Let's begin with the starting design, an 87-residue minibinder, and its target, the Holliday junction resolvase RusA encoded by a Lactococcus prophage.

Here is the target: MVVINLDPYPSPRPRFSKRGTYMPSEYTAWKKKFLKEWLKHNLSKYDPGVAIAVDLKFYIKPPKAIARVKKNQNILKSETWRVVKKPDLDNLEKSVLDSVNGHAYEDDNQISDLHSCKRYSLNPRVEIVIREDGLGQDEISSVRMGKRDIKILKSATNIVDFWNACTEFYSDEELAWAWLHPELVEQK

And here is the starting binder: GNIVINESPNLAIAVFEEEDKERDTITKVIVAPKIEGDYVKIVILVEKITGSVLNYTLRTYYIPRGEQSLKDLARELIEKAVARALQ

Co-folded model of the target and the binder:
């Protein structure tokens, strides 16, 4: 998880001039600052063609009318207050995804799963998780192997020897998983 | 954490494991490039166990067969995958 200690900032509509479209300078400055903070974490860029999942949490400074009330302090500290006013969540997503485009991933078209939320908080920030969008734990929960191959798995000194010694057919993916979880391998 | 690489003529497999006791997290990575005709099949498994919760990603893709040895390719790929996983 990456924490960017900046107030969430919604992507504005483009401005128009005789020279073409442009963005307001305040937004451009915010994106540069966001990227600068992102780059401090020294995270590798995902390769082209890799499906990625992104989780975003936007912690937004509450209006003064809410923040002044003592009864609201416990809820604000718990960060559970749902924001049902501007800024729009999709504009918040766009500002973050554009800021790290070409740096966290080659192109935001790689994002196959996006989840986000916005909450009032006394500690405004953006929390970001970027990971590969993969099979997940419930797609490979066990591997079924013949008795002989289970013995090979348990006796092999390295993974290549196990991989090459199996007597029955298994996918490379199943062999990798079985190596990490020999105790979960089921006998056919 | 250590990276261990083993190989055979058409297969190289790099394995990594590291325990972070402060975060109660075990990270395991397998990278397995394999020659399949004119292509190299690449399997990458990244697993994180935090407490009793297991999360993993499994990626399979193909690249054209090149001049780089499978061992050097496995090392390059697992170093990248480990750096990303420990962030």
């Amino acid at each position: 998880m990456v924490v960017i200690n900046l107030d969430p900032y919604p992507s504005p509509r483009p401005r128009f001039s005789k020279r073409g479209t442009y963005m307001p300078s305040e937004y451009t400055a915010w994106k540069k600052k966001f990227l600068k903070e992102w780059l401090k974490h020294n995270l590798s860029k995902y390769d082209p063609g890799v499906a990625i999942a992104v989780d975003l949490k936007f912690y937004i400074k509450p209006p003064k009318a809410i923040a002044r009330v003592k009864k609201n302090q416990n809820i604000l500290k718990s960060e559970t207050w749902r924001v049902v006013k501007k800024p729009d969540l999709d504009n918040l997503e766009k500002s973050v995804l554009d800021s790290v485009n070409g740096h966290a991933y080659e192109d935001d078209n790689q994002i196959s799963d996006l989840h986000s939320c916005k909450r009032y908080s006394l500690n405004p920030r953006v929390e970001i998780v970027i990971r590969e969008d993969g099979l997940g734990q419930d797609e490979i929960s066990s591997v079924r192997m013949g008795k002989r191959d289970i013995k090979i798995l348990k006796s092999a000194t390295n993974i290549v020897d196990f991989w090459n010694a199996c007597t029955e057919f298994y996918s490379d993916e199943e062999l990798a998983w079985a190596w990490l979880h020999p105790e979960l391998v089921e006998q056919k | 954490g250590n990276i261990v690489i083993n190989e055979s003529p058409n297969l190289a497999i790099a394995v990594f494991e590291e325990e972070d006791k402060e975060r109660d997290t075990i990270t395991k990575v397998i990278v397995a490039p394999k020659i399949e005709g004119d292509y190299v099949k690449i399997v990458i498994l990244v697993e994180k166990i935090t407490g009793s919760v297991l999360n993993y990603t499994l990626r399979t893709y193909y690249i054209p067969r090149g001049e780089q040895s499978l061992k050097d390719l496995a090392r390059e790929l697992i170093e990248k995958a480990v750096a990303r996983a420990l962030q």

None of these binders was made or tested, so every structure and outcome is computed.

The binder laid its strands against the target's helices. Its Leu11, Ile13, Ile30 and Leu45 covered a hydrophobic surface that included target Ile159, Val160, Trp163, Ala176 and Leu180. Nearby, binder Lys34 and Lys41 met the target's acidic pair, Asp172 and Glu173, while the binder's helix reached a target loop around Tyr46.

We'll compare each step with the best design up to that point, which I'll call the reference.

## Step 1: I13F

For the I13F variant, we'd expect binding to be far weaker than the starting design's. Binder Ile13 had nestled against target Ile159, Val160 and Trp163, and with phenylalanine the binder could not be placed reliably. The ring was probably too bulky, and isoleucine stayed.

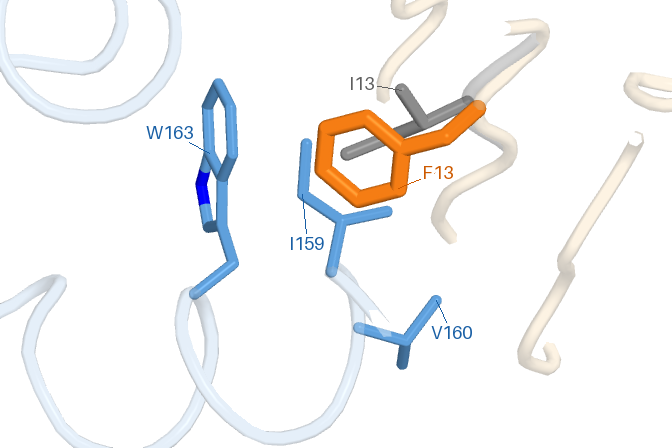
I13F beside target Ile159, Val160 and Trp163, with the old side chain gray, the new one orange and target residues blue. Only one of the repeated predictions is pictured each time, with dashes for its possible hydrogen bonds; only those that persist from model to model count as bonds in the text.

## Step 2: E36R and L58S

Relative to the reference, E36R with L58S was predicted to disfavor complex formation. Binder Glu36 had sat near the like charge of target Asp172, and binder Leu58 against target Leu135 and Glu173. Losing the leucine may have outweighed any relief of repulsion, but without a trustworthy complex we can't separate the swaps. Both were dropped.

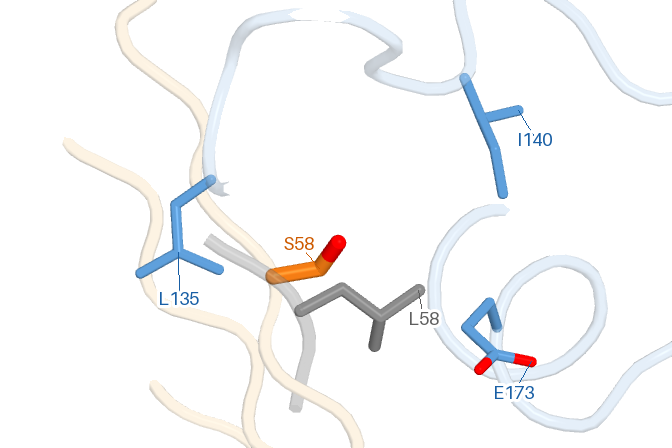
L58S with target Leu135, Ile140 and Glu173.

## Step 3: E47F, L54N and R59Y

Introduced into the reference, E47F, L54N and R59Y produced a loss in predicted binding. Binder Phe47 still touched target His181 but lacked the glutamate's hydrogen bond, and binder Tyr59 gave up the arginine's salt bridge to target Glu132. Position 54 had made little contact. The missing polar partnerships plausibly explain the loss, and the reference held.

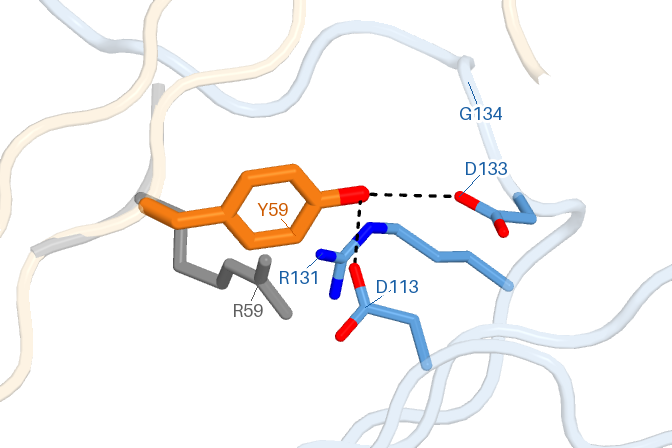
R59Y near target Asp113, Arg131 and Asp133, with the old binder laid onto the new pose.

## Step 4: V53P

For the V53P variant, predicted affinity rose. Neither residue at this loop position made lasting contact with the target. Elsewhere, though, binder Ile30 reached target Trp179, and binder Leu54 settled against target His181. Proline restricts the backbone, so it may have helped position its neighbors. This became our reference.

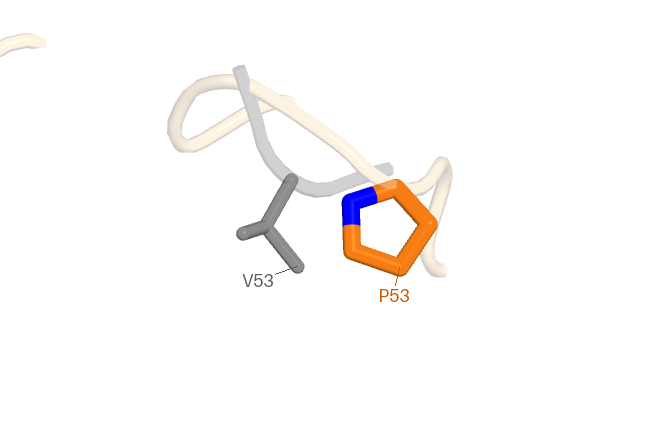
V53P, with the old binder laid onto the new pose and no target residue close enough to draw.

## Step 5: I30L, P33V and T60S

With I30L, P33V and T60S, we'd expect stronger binding than the reference's. Binder Leu30 traded target Ile159 for Trp163 while keeping Ala176, Trp179 and Leu180. Binder Ser60 preserved the hydrogen bond to target Glu173, and position 33 stayed off the interface. Leucine may have fitted this hydrophobic surface better, though no swap was tried alone. All three were carried forward.

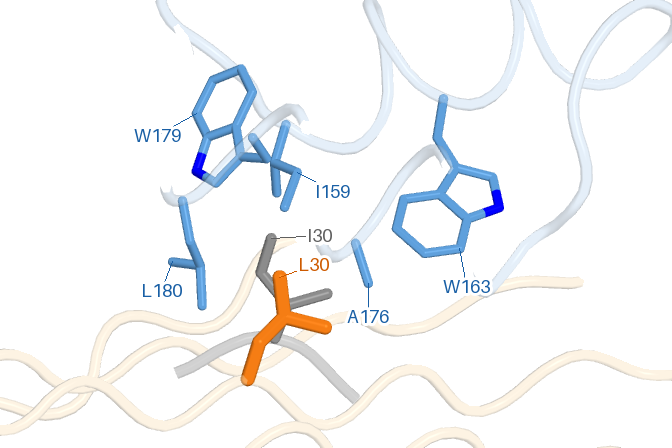
I30L among target Ile159, Trp163, Ala176, Trp179 and Leu180.

## Step 6: K41Y and R84L

K41Y with R84L seemed to disfavor the modelled complex. Binder Lys41 had formed salt bridges with target Asp172 and Glu173, whereas tyrosine leaned on the first and hydrogen-bonded to the second. Binder Leu84 lost the arginine's hydrogen bond to the backbone of target Ser44. Removing positive charge beside the acidic pair was a likely cost, and neither swap was kept.

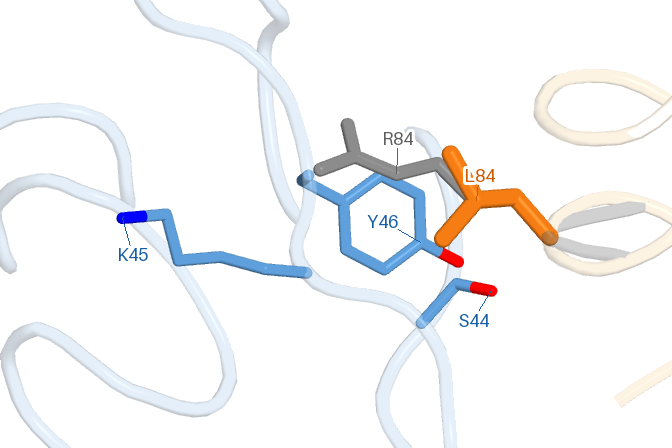
R84L near target Ser44, Lys45 and Tyr46, with the old binder laid onto the new pose.

## Step 7: N6Y, I13Y and L54V

Together, N6Y, I13Y and L54V produced a large loss in computed binding. Binder Asn6 and Ile13 had both touched target Val160, while binder Leu54 lay against target Trp177, His181 and Leu184. Afterward, no convincing arrangement emerged. A ring at position 13 is again a suspect, although the other swaps may have contributed. None was kept.

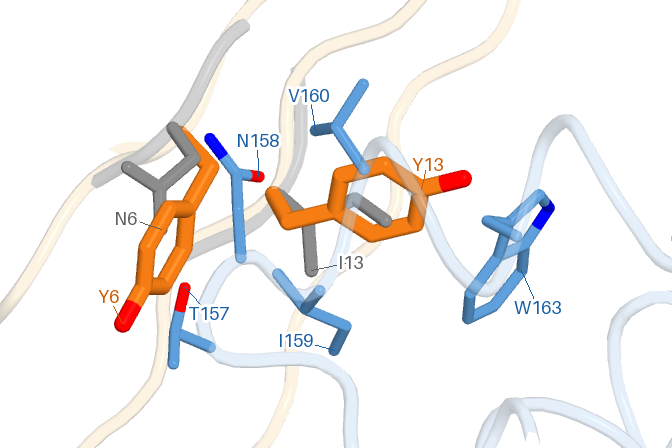
I13Y and N6Y near target Asn158, Ile159, Val160 and Trp163, with the variant laid onto the earlier pose.

## Step 8: E7S

For the E7S variant, predicted affinity stayed about level. Glutamate and serine both only grazed target Val160, suggesting that little depended on this side chain. The reference was unchanged.

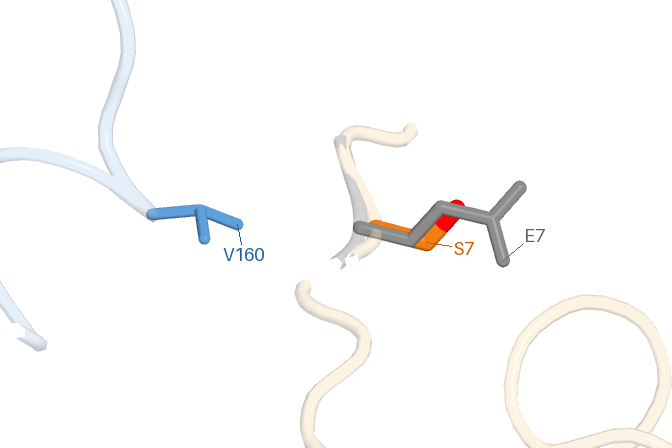
E7S beside target Val160, with the old binder laid onto the new pose.

## Step 9: N55D and R84K

For N55D with R84K, we'd expect binding on par with the reference's. Binder position 55 had no persistent contact either way. Binder Lys84 let go of target Leu43, Ser44 and Tyr46, so the arginine's hold on that loop apparently mattered little. Neither swap was adopted.

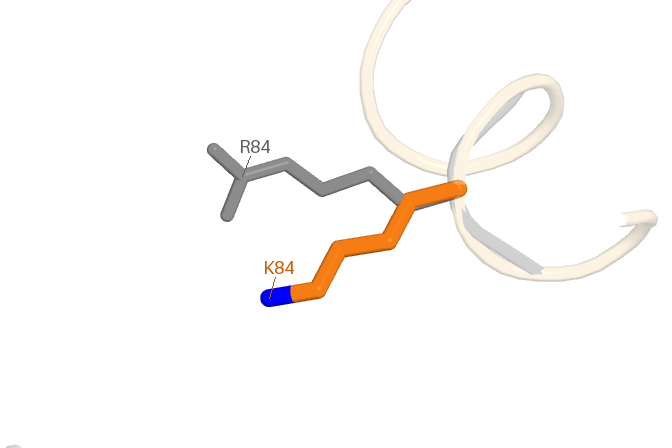
R84K, with the old binder laid onto the new pose and no target residue near enough to show.

## Step 10: L58H

Relative to the reference, L58H was predicted to disfavor complex formation. Binder Leu58 had rested against target Glu173, which histidine hardly reached, and binder Leu30 lost touch with target Trp179. Taken with the earlier serine variant, this suggests that a nonpolar side chain suited position 58. Leucine stayed.

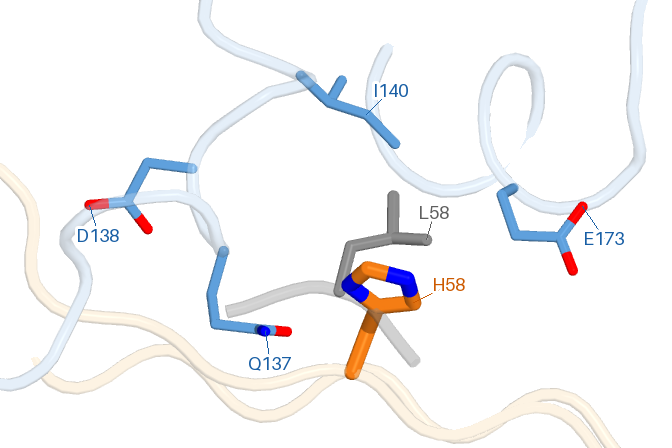
L58H with target Gln137, Asp138, Ile140 and Glu173.

## Step 11: A32M and E47T

Introduced into the reference, A32M and E47T produced a gain in predicted binding. Binder Met32 kept alanine's contact with target Trp163 and extended to Asp172. Binder Thr47 retained the hydrogen bond to target His181, and binder Lys28 and Ile49 now met that histidine too. Longer reach at one site, a closer fit at the other, or both could explain it. This became the reference.

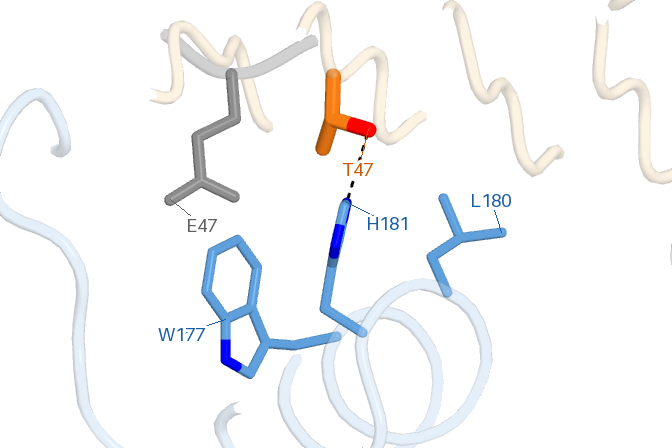
E47T beside target Trp177, Leu180 and His181.

## Step 12: R84K

For R84K alone, computed affinity held roughly steady. The arginine's contact with target Tyr46 disappeared, as did the salt bridge from binder Lys80 to target Asp47, while binder Tyr61 picked up target Pro48. Contacts along this loop looked exchangeable, and the reference stood.

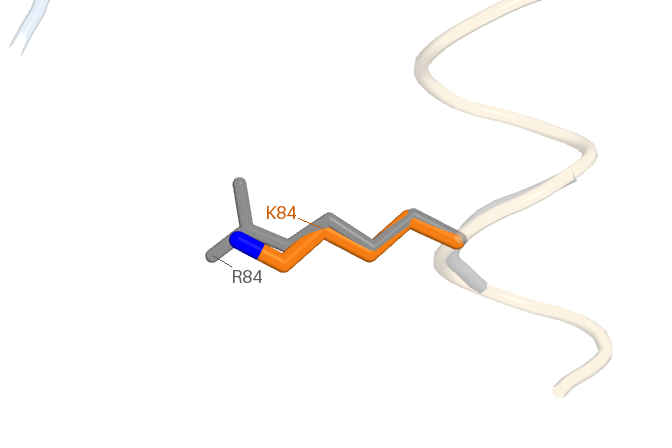
R84K, with the old binder overlaid on the new pose and no target residue within drawing range.

## Step 13: K80R

For the K80R variant, we'd expect binding much like the reference's. Arginine preserved the salt bridge to target Asp47 and added contact with Ser44, while binder Gln87 left target Leu43. One positive side chain seemed as good as the other, so lysine remained.

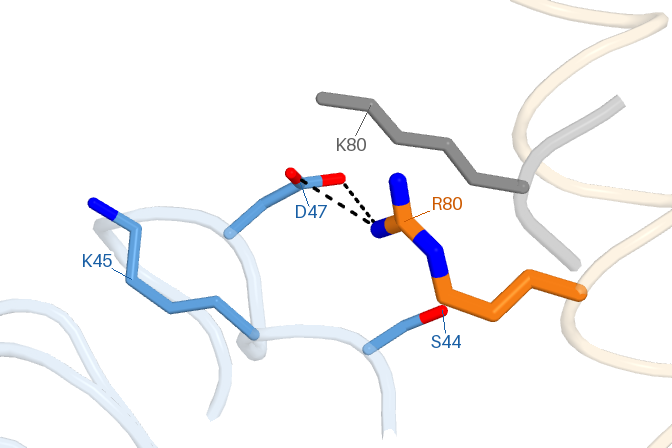
K80R with target Ser44, Lys45 and Asp47.

## Step 14: L11F, I13L and K28A

L11F, I13L and K28A together seemed to disfavor the modelled complex. Binder positions 11 and 13 kept their hydrophobic partners, with Phe11 also reaching target Asn164. Binder Ala28, however, lost lysine's hydrogen bond to the backbone of target Leu180 and its contact with His181. That may have been the cost, though a poorer hydrophobic fit is also possible. All three were dropped.

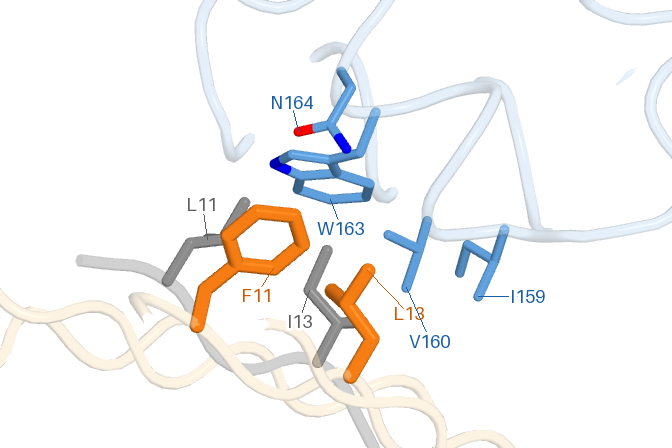
I13L and L11F against target Ile159, Val160, Trp163 and Asn164.

## Step 15: L77R

Introduced into the reference, L77R produced essentially no change in predicted binding. Leucine had brushed target Asp47, and arginine merely skimmed Asp47, Pro48 and Val50. Placing a positive charge near an acid did not yield a salt bridge here, and the swap was left behind.

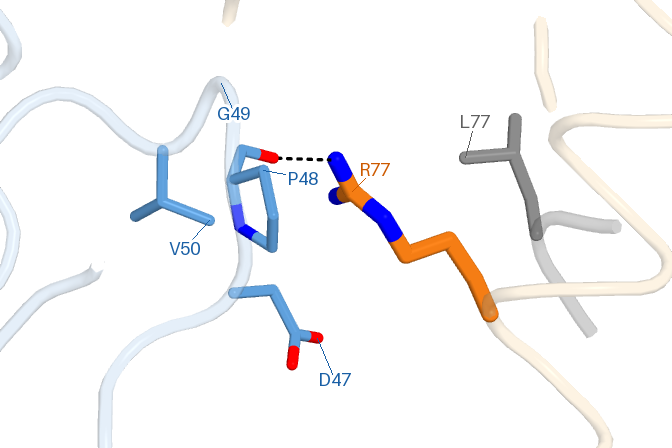
L77R near target Asp47, Pro48, Gly49 and Val50.

## Step 16: L11I

For the L11I variant, expected affinity stayed about level. Isoleucine met target Val160 and Trp163 just as leucine had, suggesting that this position tolerated either branching pattern. The reference kept leucine.

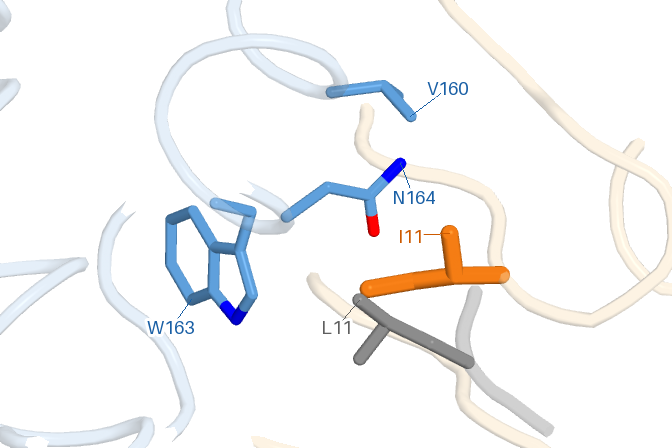
L11I beside target Val160, Trp163 and Asn164.

## Step 17: I13M, K28F and L30V

With I13M, K28F and L30V, we'd expect far weaker binding than the reference's. Binder Met13 kept the same neighbors, but binder Phe28 could not hydrogen-bond to the backbone of target Leu180. The shorter binder Val30 gained target Ile159 while losing Trp163, Ala176 and Trp179. Thinner packing and the missing bond may both have hurt, in shares we can't assign. The reference held.

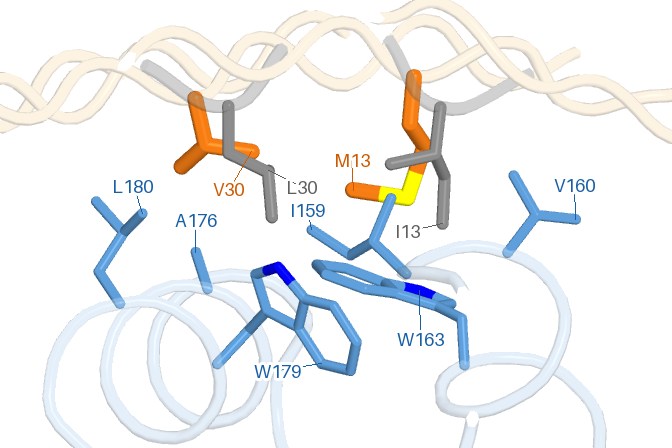
L30V and I13M among target Ile159, Val160, Trp163, Ala176, Trp179 and Leu180.

## Step 18: M32K and Q87N

Relative to the reference, M32K with Q87N was predicted to disfavor complex formation. Binder Lys32 formed a salt bridge to target Asp172, but binder Lys34 lost its own, and binder Leu11 slipped off target Trp163. Binder position 87 still touched target Leu43. The new charge may simply have displaced an existing partner while disturbing the packing. Neither swap was kept.

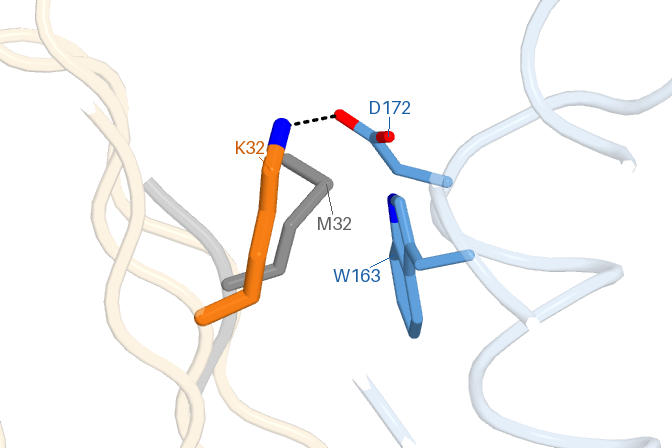
M32K beside target Trp163 and Asp172.

## The resulting design

The best design came from step 11, carrying I30L, A32M, P33V, E47T, V53P and T60S, and it was predicted to bind far better than the start.

Here is its sequence: GNIVINESPNLAIAVFEEEDKERDTITKVLVMVKIEGDYVKIVILVTKITGSPLNYTLRSYYIPRGEQSLKDLARELIEKAVARALQ

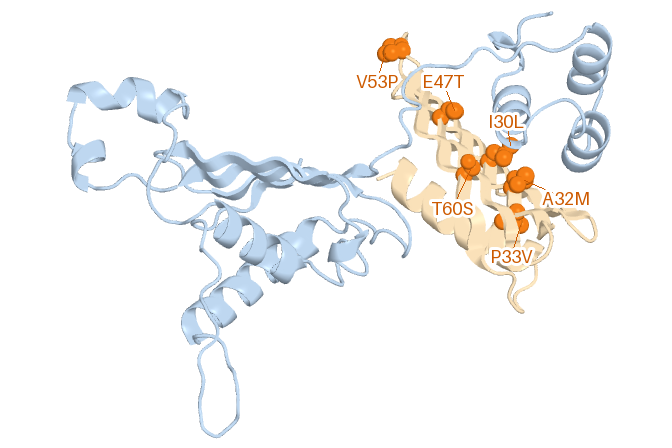
The whole final complex, with the target pale blue, the binder pale orange and side chains that differ from the start as orange spheres.

So what does this target want? The predictions favored an aliphatic binder face over the target surface around Val160, Trp163 and Leu180: leucine or isoleucine at 11, with Ile13, Leu30, Met32 and Leu45. Beside target Asp172 and Glu173, they favored positive binder side chains at 34 and 41, nonpolar Leu58 and a small hydroxyl at 60. They also favored designs with hydrogen bonds from binder Lys28 and Thr47 to the target's Leu180 backbone and His181, a salt bridge from binder Arg59 to target Glu132, and proline in the binder's loop at 53.

The clearest things to avoid were an aromatic ring at binder position 13 and histidine at 58. Combined swaps argued, less directly, against shrinking 30, charging 32 or removing the basic side chains at 28, 41 and 59. Single swaps along the binder's helix made little predicted difference, so the strands deserve your attention first.